Biochemist: Which surface of the target, a bAvd-like domain-containing protein from Paraburkholderia, does this minibinder cover?

Target: MALHTTLPIYRAAEDLLAVVTDVVANTQRDFKRLIGERIITCCVDIIDCVYLANVAQDKTPHLVKMIARLNTINSLIRHGMNTRKIHGKAYGRVVELTTSIGKQANGWKKSAGNRPLHGGQGFHG

Starting binder: QSSRSKKALEELHEEFSAFFEENLEKVLSALRDDDDDDEFRDAVKKFLKKFSEVFEEVEGLNRLFELAQ

Computed backbone of the complex, before any changes:
């Protein structure tokens, strides 16, 4: 088990919230209410998912949720860029972080799914 | 031994969930206040600080559990 200060995914998730906070703060009021609140919630959910995956015995539900939240962030930030509510530089900063977290989350999910008690079909039969 | 340690971690998870929900609502409430982006930024900073403190407490407990085994 590692301290939170040595978990790259935890630092990336904190950085994501910090970057998104700045991006959302600089948007119009309508964007903040319709899209910004959802993006912030997804970022906070991801931080929660990192914590839960780190301490839970069954990590998979938390990693699946984390990946879903990343996909939501990517969709919403892309919409913001396509509608010119978010500058392309801000879009790039967010996607760089969500991509990094996604790679780490998928690797973590694969590792968690390969537990020594390999009984995926054993539970069925 | 492992079942008691897992129960202690589950209790910390419940405390964390309550902390999480309360502090997320403070962040969203600050964002909804049209008058003050600084309040929103400060709410996020406070959230991250509090989360880091809770996370370190849990990491400390997990470490003690592993040393006891």
């Amino acid at each position: 088990m590692a301290l939170h200060t040595t978990l790259p995914i935890y630092r990336a998730a904190e950085d994501l919230l910090a970057v998104v906070t700045d991006v959302v703060a600089n948007t119009q009021r309508d964007f903040k209410r319709l899209i910004g609140e959802r993006i912030i919630t997804c970022c906070v959910d991801i931080i929660d998912c990192v914590y839960l995956a780190n301490v839970a015995q069954d990590k998979t539900p938390h990693l699946v949720k984390m990946i879903a939240r990343l996909n939501t962030i990517n969709s919403l930030i892309r919409h913001g860029m396509n509608t010119r509510k978010i500058h392309g530089k801000a879009y790039g900063r967010v996607v760089e972080l969500t991509t990094s977290i996604g790679k780490q989350a998928n690797g973590w999910k694969k590792s968690a799914g390969n537990r020594p008690l390999h009984g995926g079909q054993g539970f069925h039969g | 031994q492992s079942s008691r340690s897992k129960k202690a971690l589950e209790e910390l998870h419940e405390e964390f969930s309550a902390f999480f929900e309360e502090n997320l609502e403070k962040v969203l409430s600050a964002l909804r206040d049209d008058d003050d982006d600084d309040e929103f930024r400060d709410a996020v900073k406070k959230f991250l600080k509090k989360f880091s403190e809770v996370f370190e407490e849990v990491e400390g407990l997990n470490r003690l559990f592993e040393l006891a085994q």

Structural biologist: A mostly helical face, with hydrophobic side chains bordered by charged ones. Two binder helices lie against it. The structures and the effects on binding are all computed rather than measured, so they may be mistaken.

Biochemist: What do K6N and F55T do to the binder?

Structural biologist: They are predicted to be neutral. Residue 55 trades the target's H4 and Y51 for T5, while residue 6 has little contact to lose. The starting sequence remains the working design.

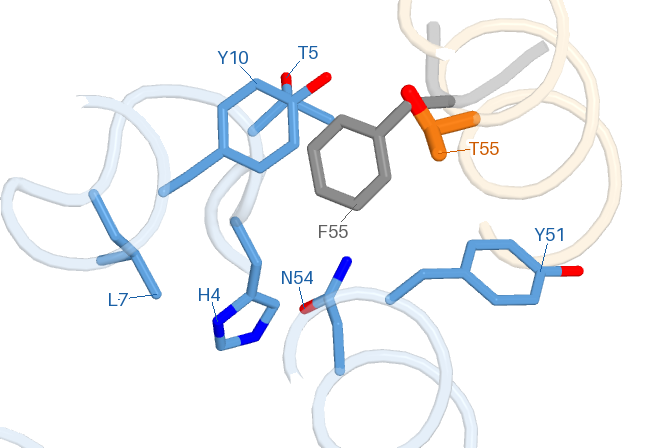
F55T near target H4, T5 and Y51, with the old side chain gray, the new one orange and target residues blue. These views use one predicted model apiece and draw its polar contacts as dashes; a bond that most other predictions lack is treated as absent in the text.

Biochemist: And F20K, F40L and F51Y?

Structural biologist: Predicted affinity decreases, so they are dropped. K20 gains a salt bridge to target D45, but L40 loses target V24 and the new tyrosine loses target Y10. The lost packing may outweigh the charge pair.

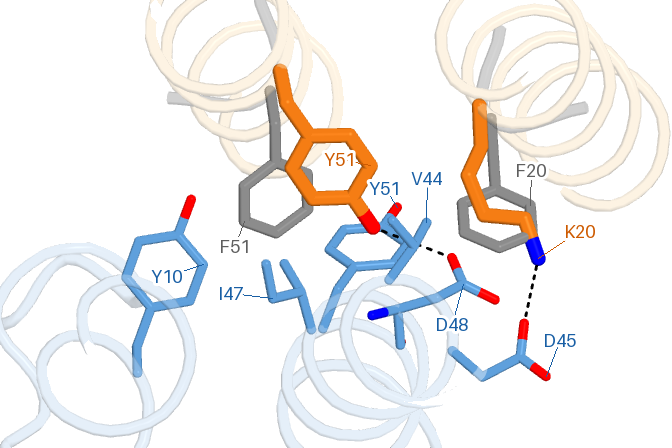
F51Y and F20K with target Y10, D45, I47 and D48.

Biochemist: What about L31D, V44Y and L48F?

Structural biologist: That design is far less likely to bind, by the model, and cannot be placed reliably on the target. All three original residues meet hydrophobic target side chains, so added charge or bulk plausibly disrupts the fit.

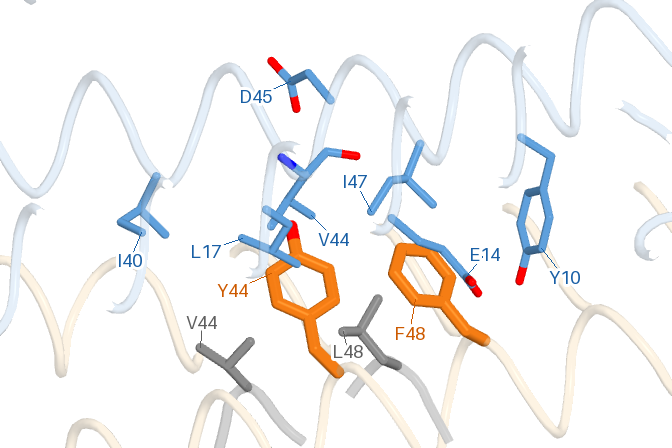
V44Y and L48F laid onto the earlier design's pose, near target E14 and L17.

Biochemist: How do H13Q and F16Y fare?

Structural biologist: Predicted affinity holds about level, and neither is kept. Y16 adds a hydrogen bond to target D48, while Q13 gives up the histidine's contacts with target Y51, L52, V55 and A56. The effects may cancel.

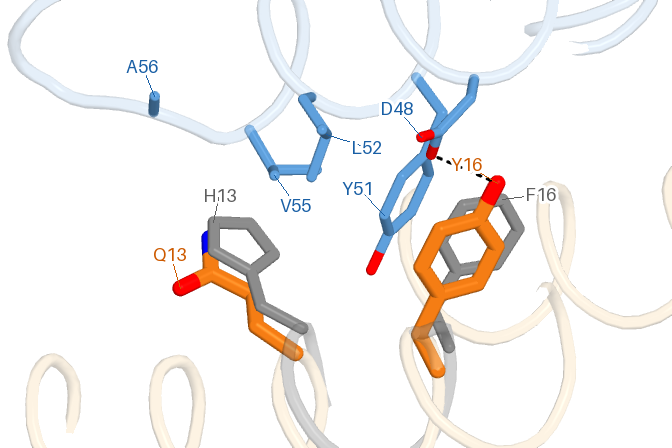
F16Y and H13Q beside target D48, Y51, L52 and V55.

Biochemist: And F16Y with E59N and N62K?

Structural biologist: The combination is computed to be favorable and becomes the working design. Y16 hydrogen-bonds to target D48 while its ring stays against Y51. N59 preserves a hydrogen bond to target N54, and K62 now bonds to that residue's side chain and backbone, despite a nearby positive charge. No single substitution can take the credit.

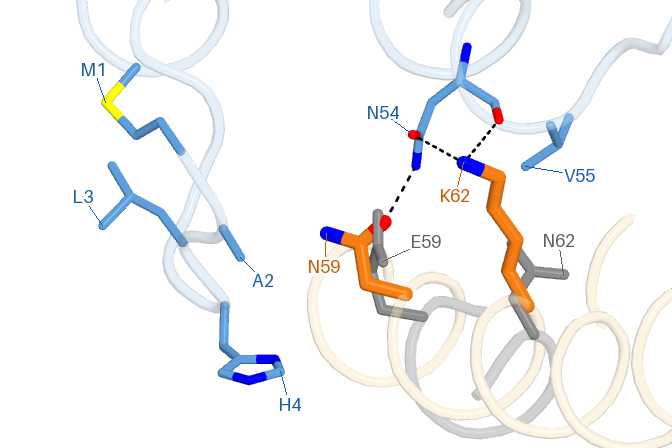
E59N and N62K near target N54 and V55.

Biochemist: From there, what happens with Y16N and D34A?

Structural biologist: They are predicted to be deleterious. N16 lets go of target D48 and Y51, and A34, in the binder's loop, loses a salt bridge to target R29. Either loss could matter.

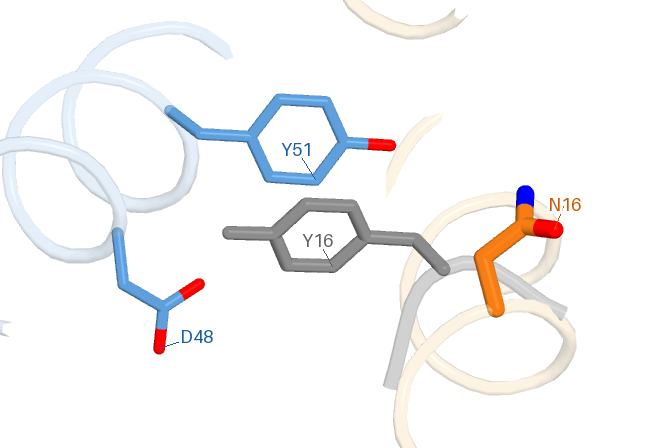
Y16N with target D48 and Y51.

Biochemist: What about V44T and K62M?

Structural biologist: The model finds little difference, so the working design stands. T44 retains the valine's contacts with target L17 and T21 and adds a hydrogen bond to the latter, while M62 forfeits the bonds to target N54.

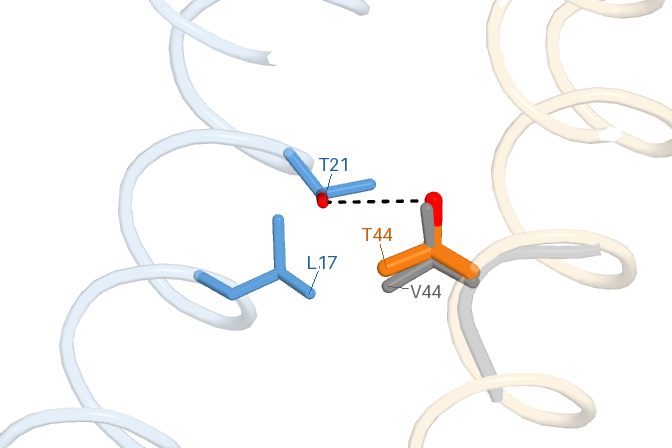
Binder V44T beside target L17 and T21.

Biochemist: And H13E with F40Y?

Structural biologist: Binding becomes less likely, by the model. E13 loses a hydrogen bond to target Y51. Y40 bonds to the backbone of target T21 but loses V24, perhaps because a hydroxyl fits awkwardly in that largely nonpolar patch.

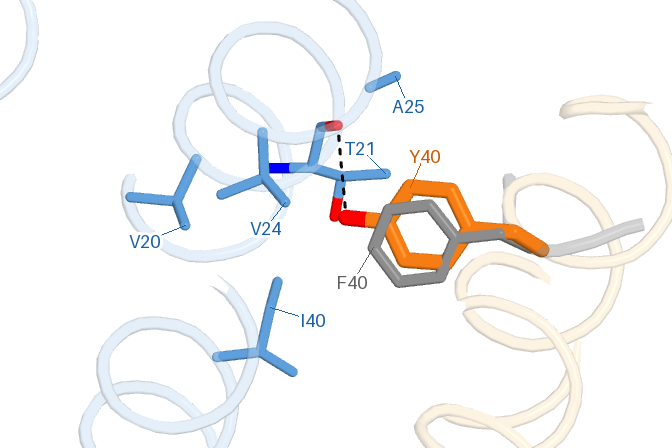
F40Y among target T21, V24, A25 and I40.

Biochemist: What do H13M and G60I give?

Structural biologist: Predicted affinity increases, and both join the working design. M13 leaves target Y51 for V55, while binder Y16 gains target L52 and binder V58 also reaches V55. Better hydrophobic packing is a plausible cause, though I60, which makes no lasting target contact, could act indirectly.

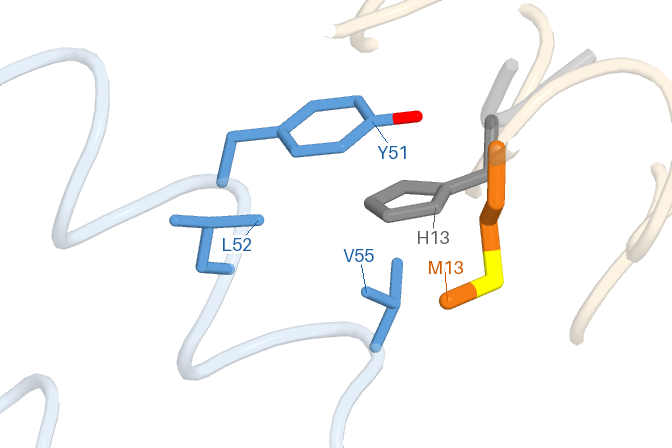
H13M near target Y51, L52 and V55.

Biochemist: How about L24A with K62M?

Structural biologist: This pair is predicted to be beneficial and is carried forward. A24 largely withdraws from target V44, and M62 exchanges the bonds to target N54 for nonpolar contact with V55. Binder L28 settles against target I40, and binder D35 pairs with target R29. Since K62M also appears in a neutral design, its value may depend on its neighbors.

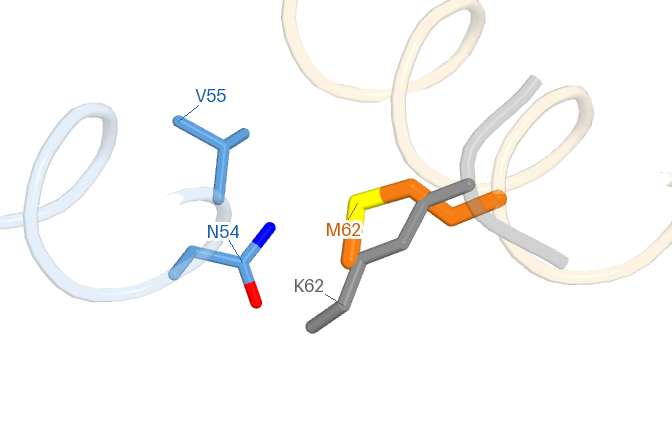
K62M beside target N54 and V55.

Biochemist: And F20N, V44T and N59L?

Structural biologist: Predicted affinity decreases sharply. N20 hydrogen-bonds to target D48 but loses the ring's packing against target V44 and D48. L59 abandons target N54 for L3 and L7. Binder T44 makes the same contacts as in the earlier neutral design, which casts more suspicion on the other two.

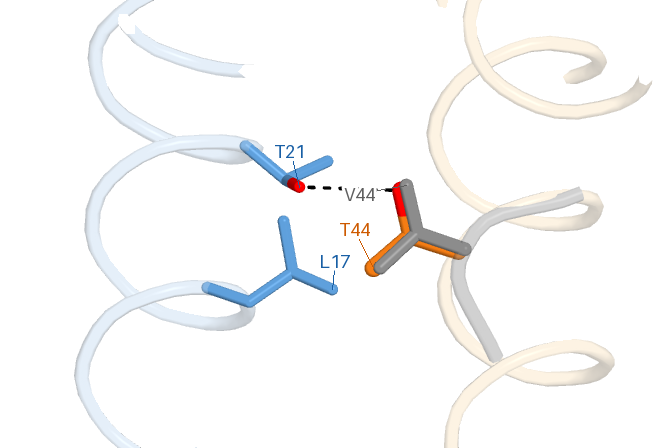
Binder V44T with target L17 and T21.

Biochemist: What comes of D35W and I60H?

Structural biologist: They are computed to be neutral and are not adopted. W35 loses the salt bridge to target R29, suggesting that pairing is dispensable, and residue 60 still has no stable partner on the target.

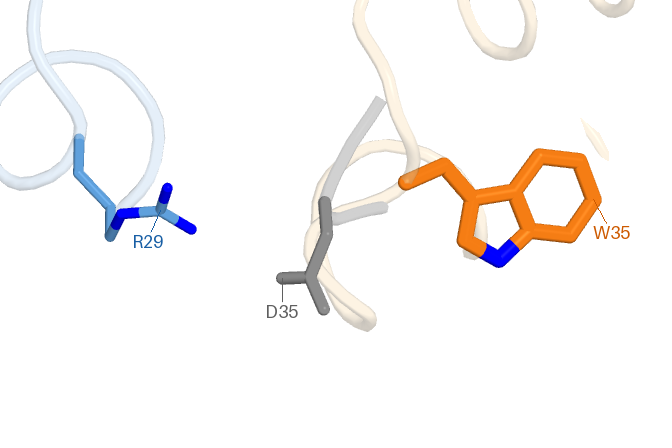
D35W and target R29.

Biochemist: What about K6R and F51V?

Structural biologist: Together they are computed to be unfavorable. Binder F51 rests against target Y10, I47 and Y51, whereas valine only grazes the first two. Residue 6 stays off the interface, so the missing ring is the likelier cause.

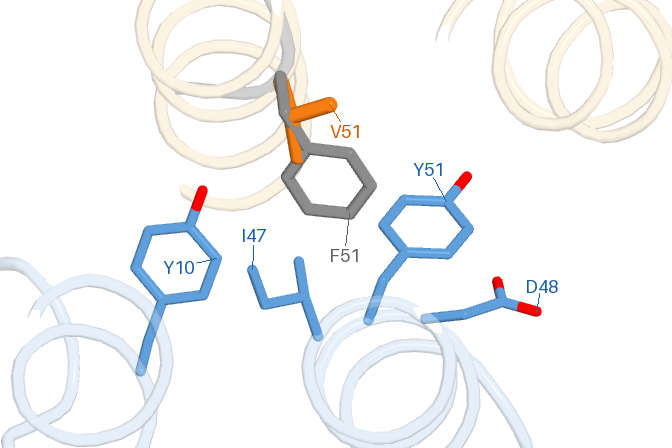
F51V among target Y10, I47 and Y51.

Biochemist: And Y16M with F20K?

Structural biologist: By the model, this design is less likely to bind. M16 still touches target Y51 but loses the hydrogen bond to D48. K20 forms salt bridges with target D45 and D48, which may not repay the cost of taking a charge partly out of water.

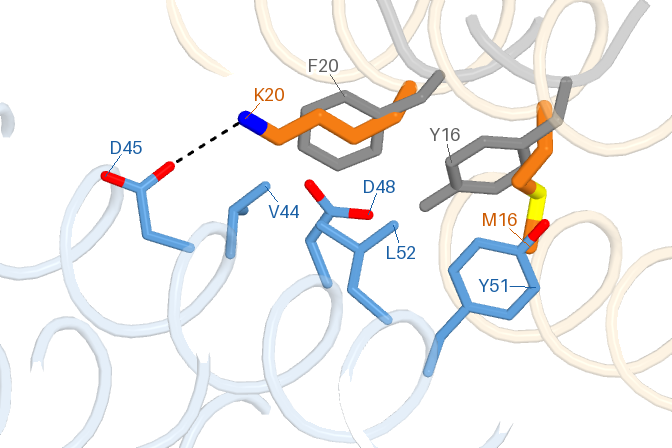
F20K and Y16M near target D45, D48 and Y51.

Biochemist: How do F20Y and N59Q compare?

Structural biologist: Predicted affinity is essentially unchanged, so the working design stays. Y20 keeps a ring against target V44 and D48, and Q59 still bonds to target N54. The tyrosine's added hydrogen bonds, including to target D45, bring no evident gain in this pairing.

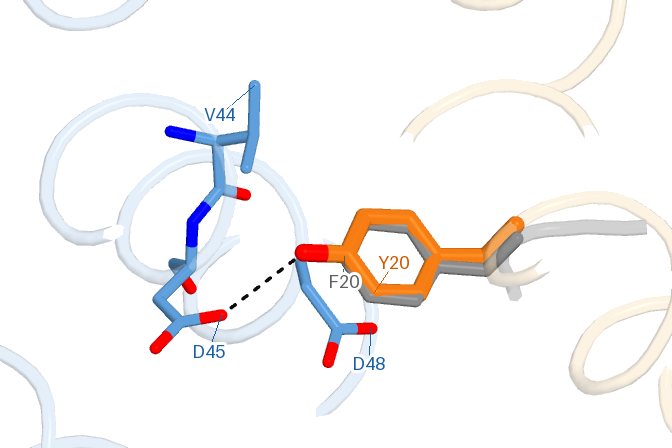
F20Y beside target V44, D45 and D48.

Biochemist: And L12I with F51I?

Structural biologist: That is predicted to be deleterious. I51 only brushes target Y10 and I47, and residue 12 is marginal to begin with. As with valine, hydrophobicity seems insufficient without the ring's reach.

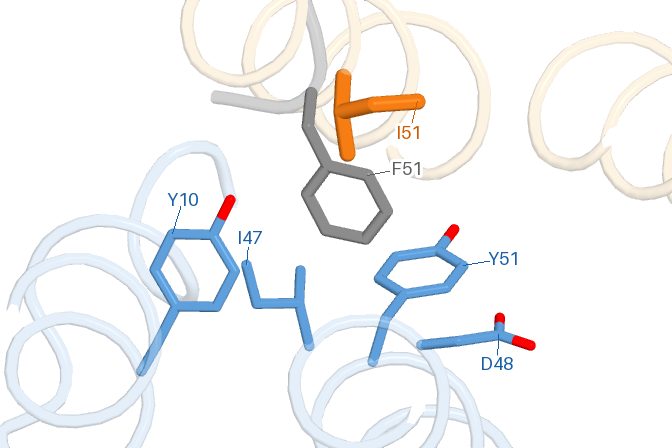
F51I among target Y10, I47 and Y51.

Biochemist: Which design is best overall?

Structural biologist: The one carrying H13M, F16Y, L24A, E59N, G60I and N62M relative to the start. By the model it is far more likely to bind than the starting design, and its interface is predicted with confidence.

Final binder: QSSRSKKALEELMEEYSAFFEENAEKVLSALRDDDDDDEFRDAVKKFLKKFSEVFEEVNILMRLFELAQ

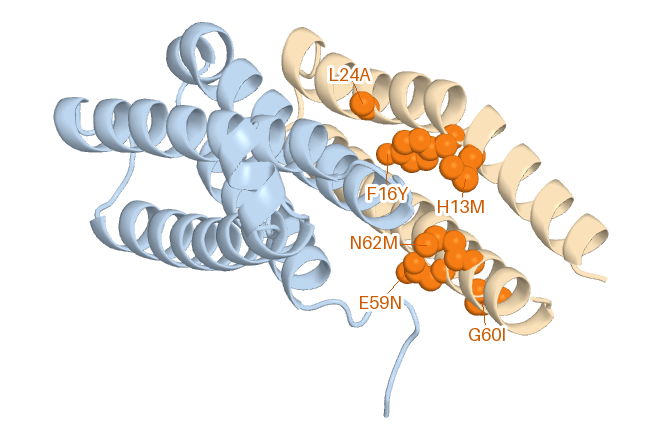
The final complex, with the target pale blue, the binder pale orange and side chains that differ from the start as orange spheres.

Biochemist: So what does this target want from a binder?

Structural biologist: The predictions favor a hydrophobic center with aromatic rings at binder position 20, over target V44 and D48, and position 51, against target Y10, I47 and Y51. Tyrosine appears tolerated at 20, whereas every design replacing phenylalanine at 40 or 51 fares worse. Binder L31, F40, V44, F47 and L48 extend that center over target L17, T21, V24 and I40.

Around it, they favor tyrosine at 16 bonding to target D48, an amide at 59 bonding to target N54, and methionines at 13 and 62 against target V55. Binder R32, D37 and R41 pair with target E37, K32 and D22, respectively, though no substitution tests them.

Because the substitutions come in groups, these preferences are inferences. The predictions argue against trading the rings at 16, 20, 40 or 51 for smaller or charged side chains, even for a new polar contact, and against combining a charge at binder position 31 with extra bulk at 44 and 48.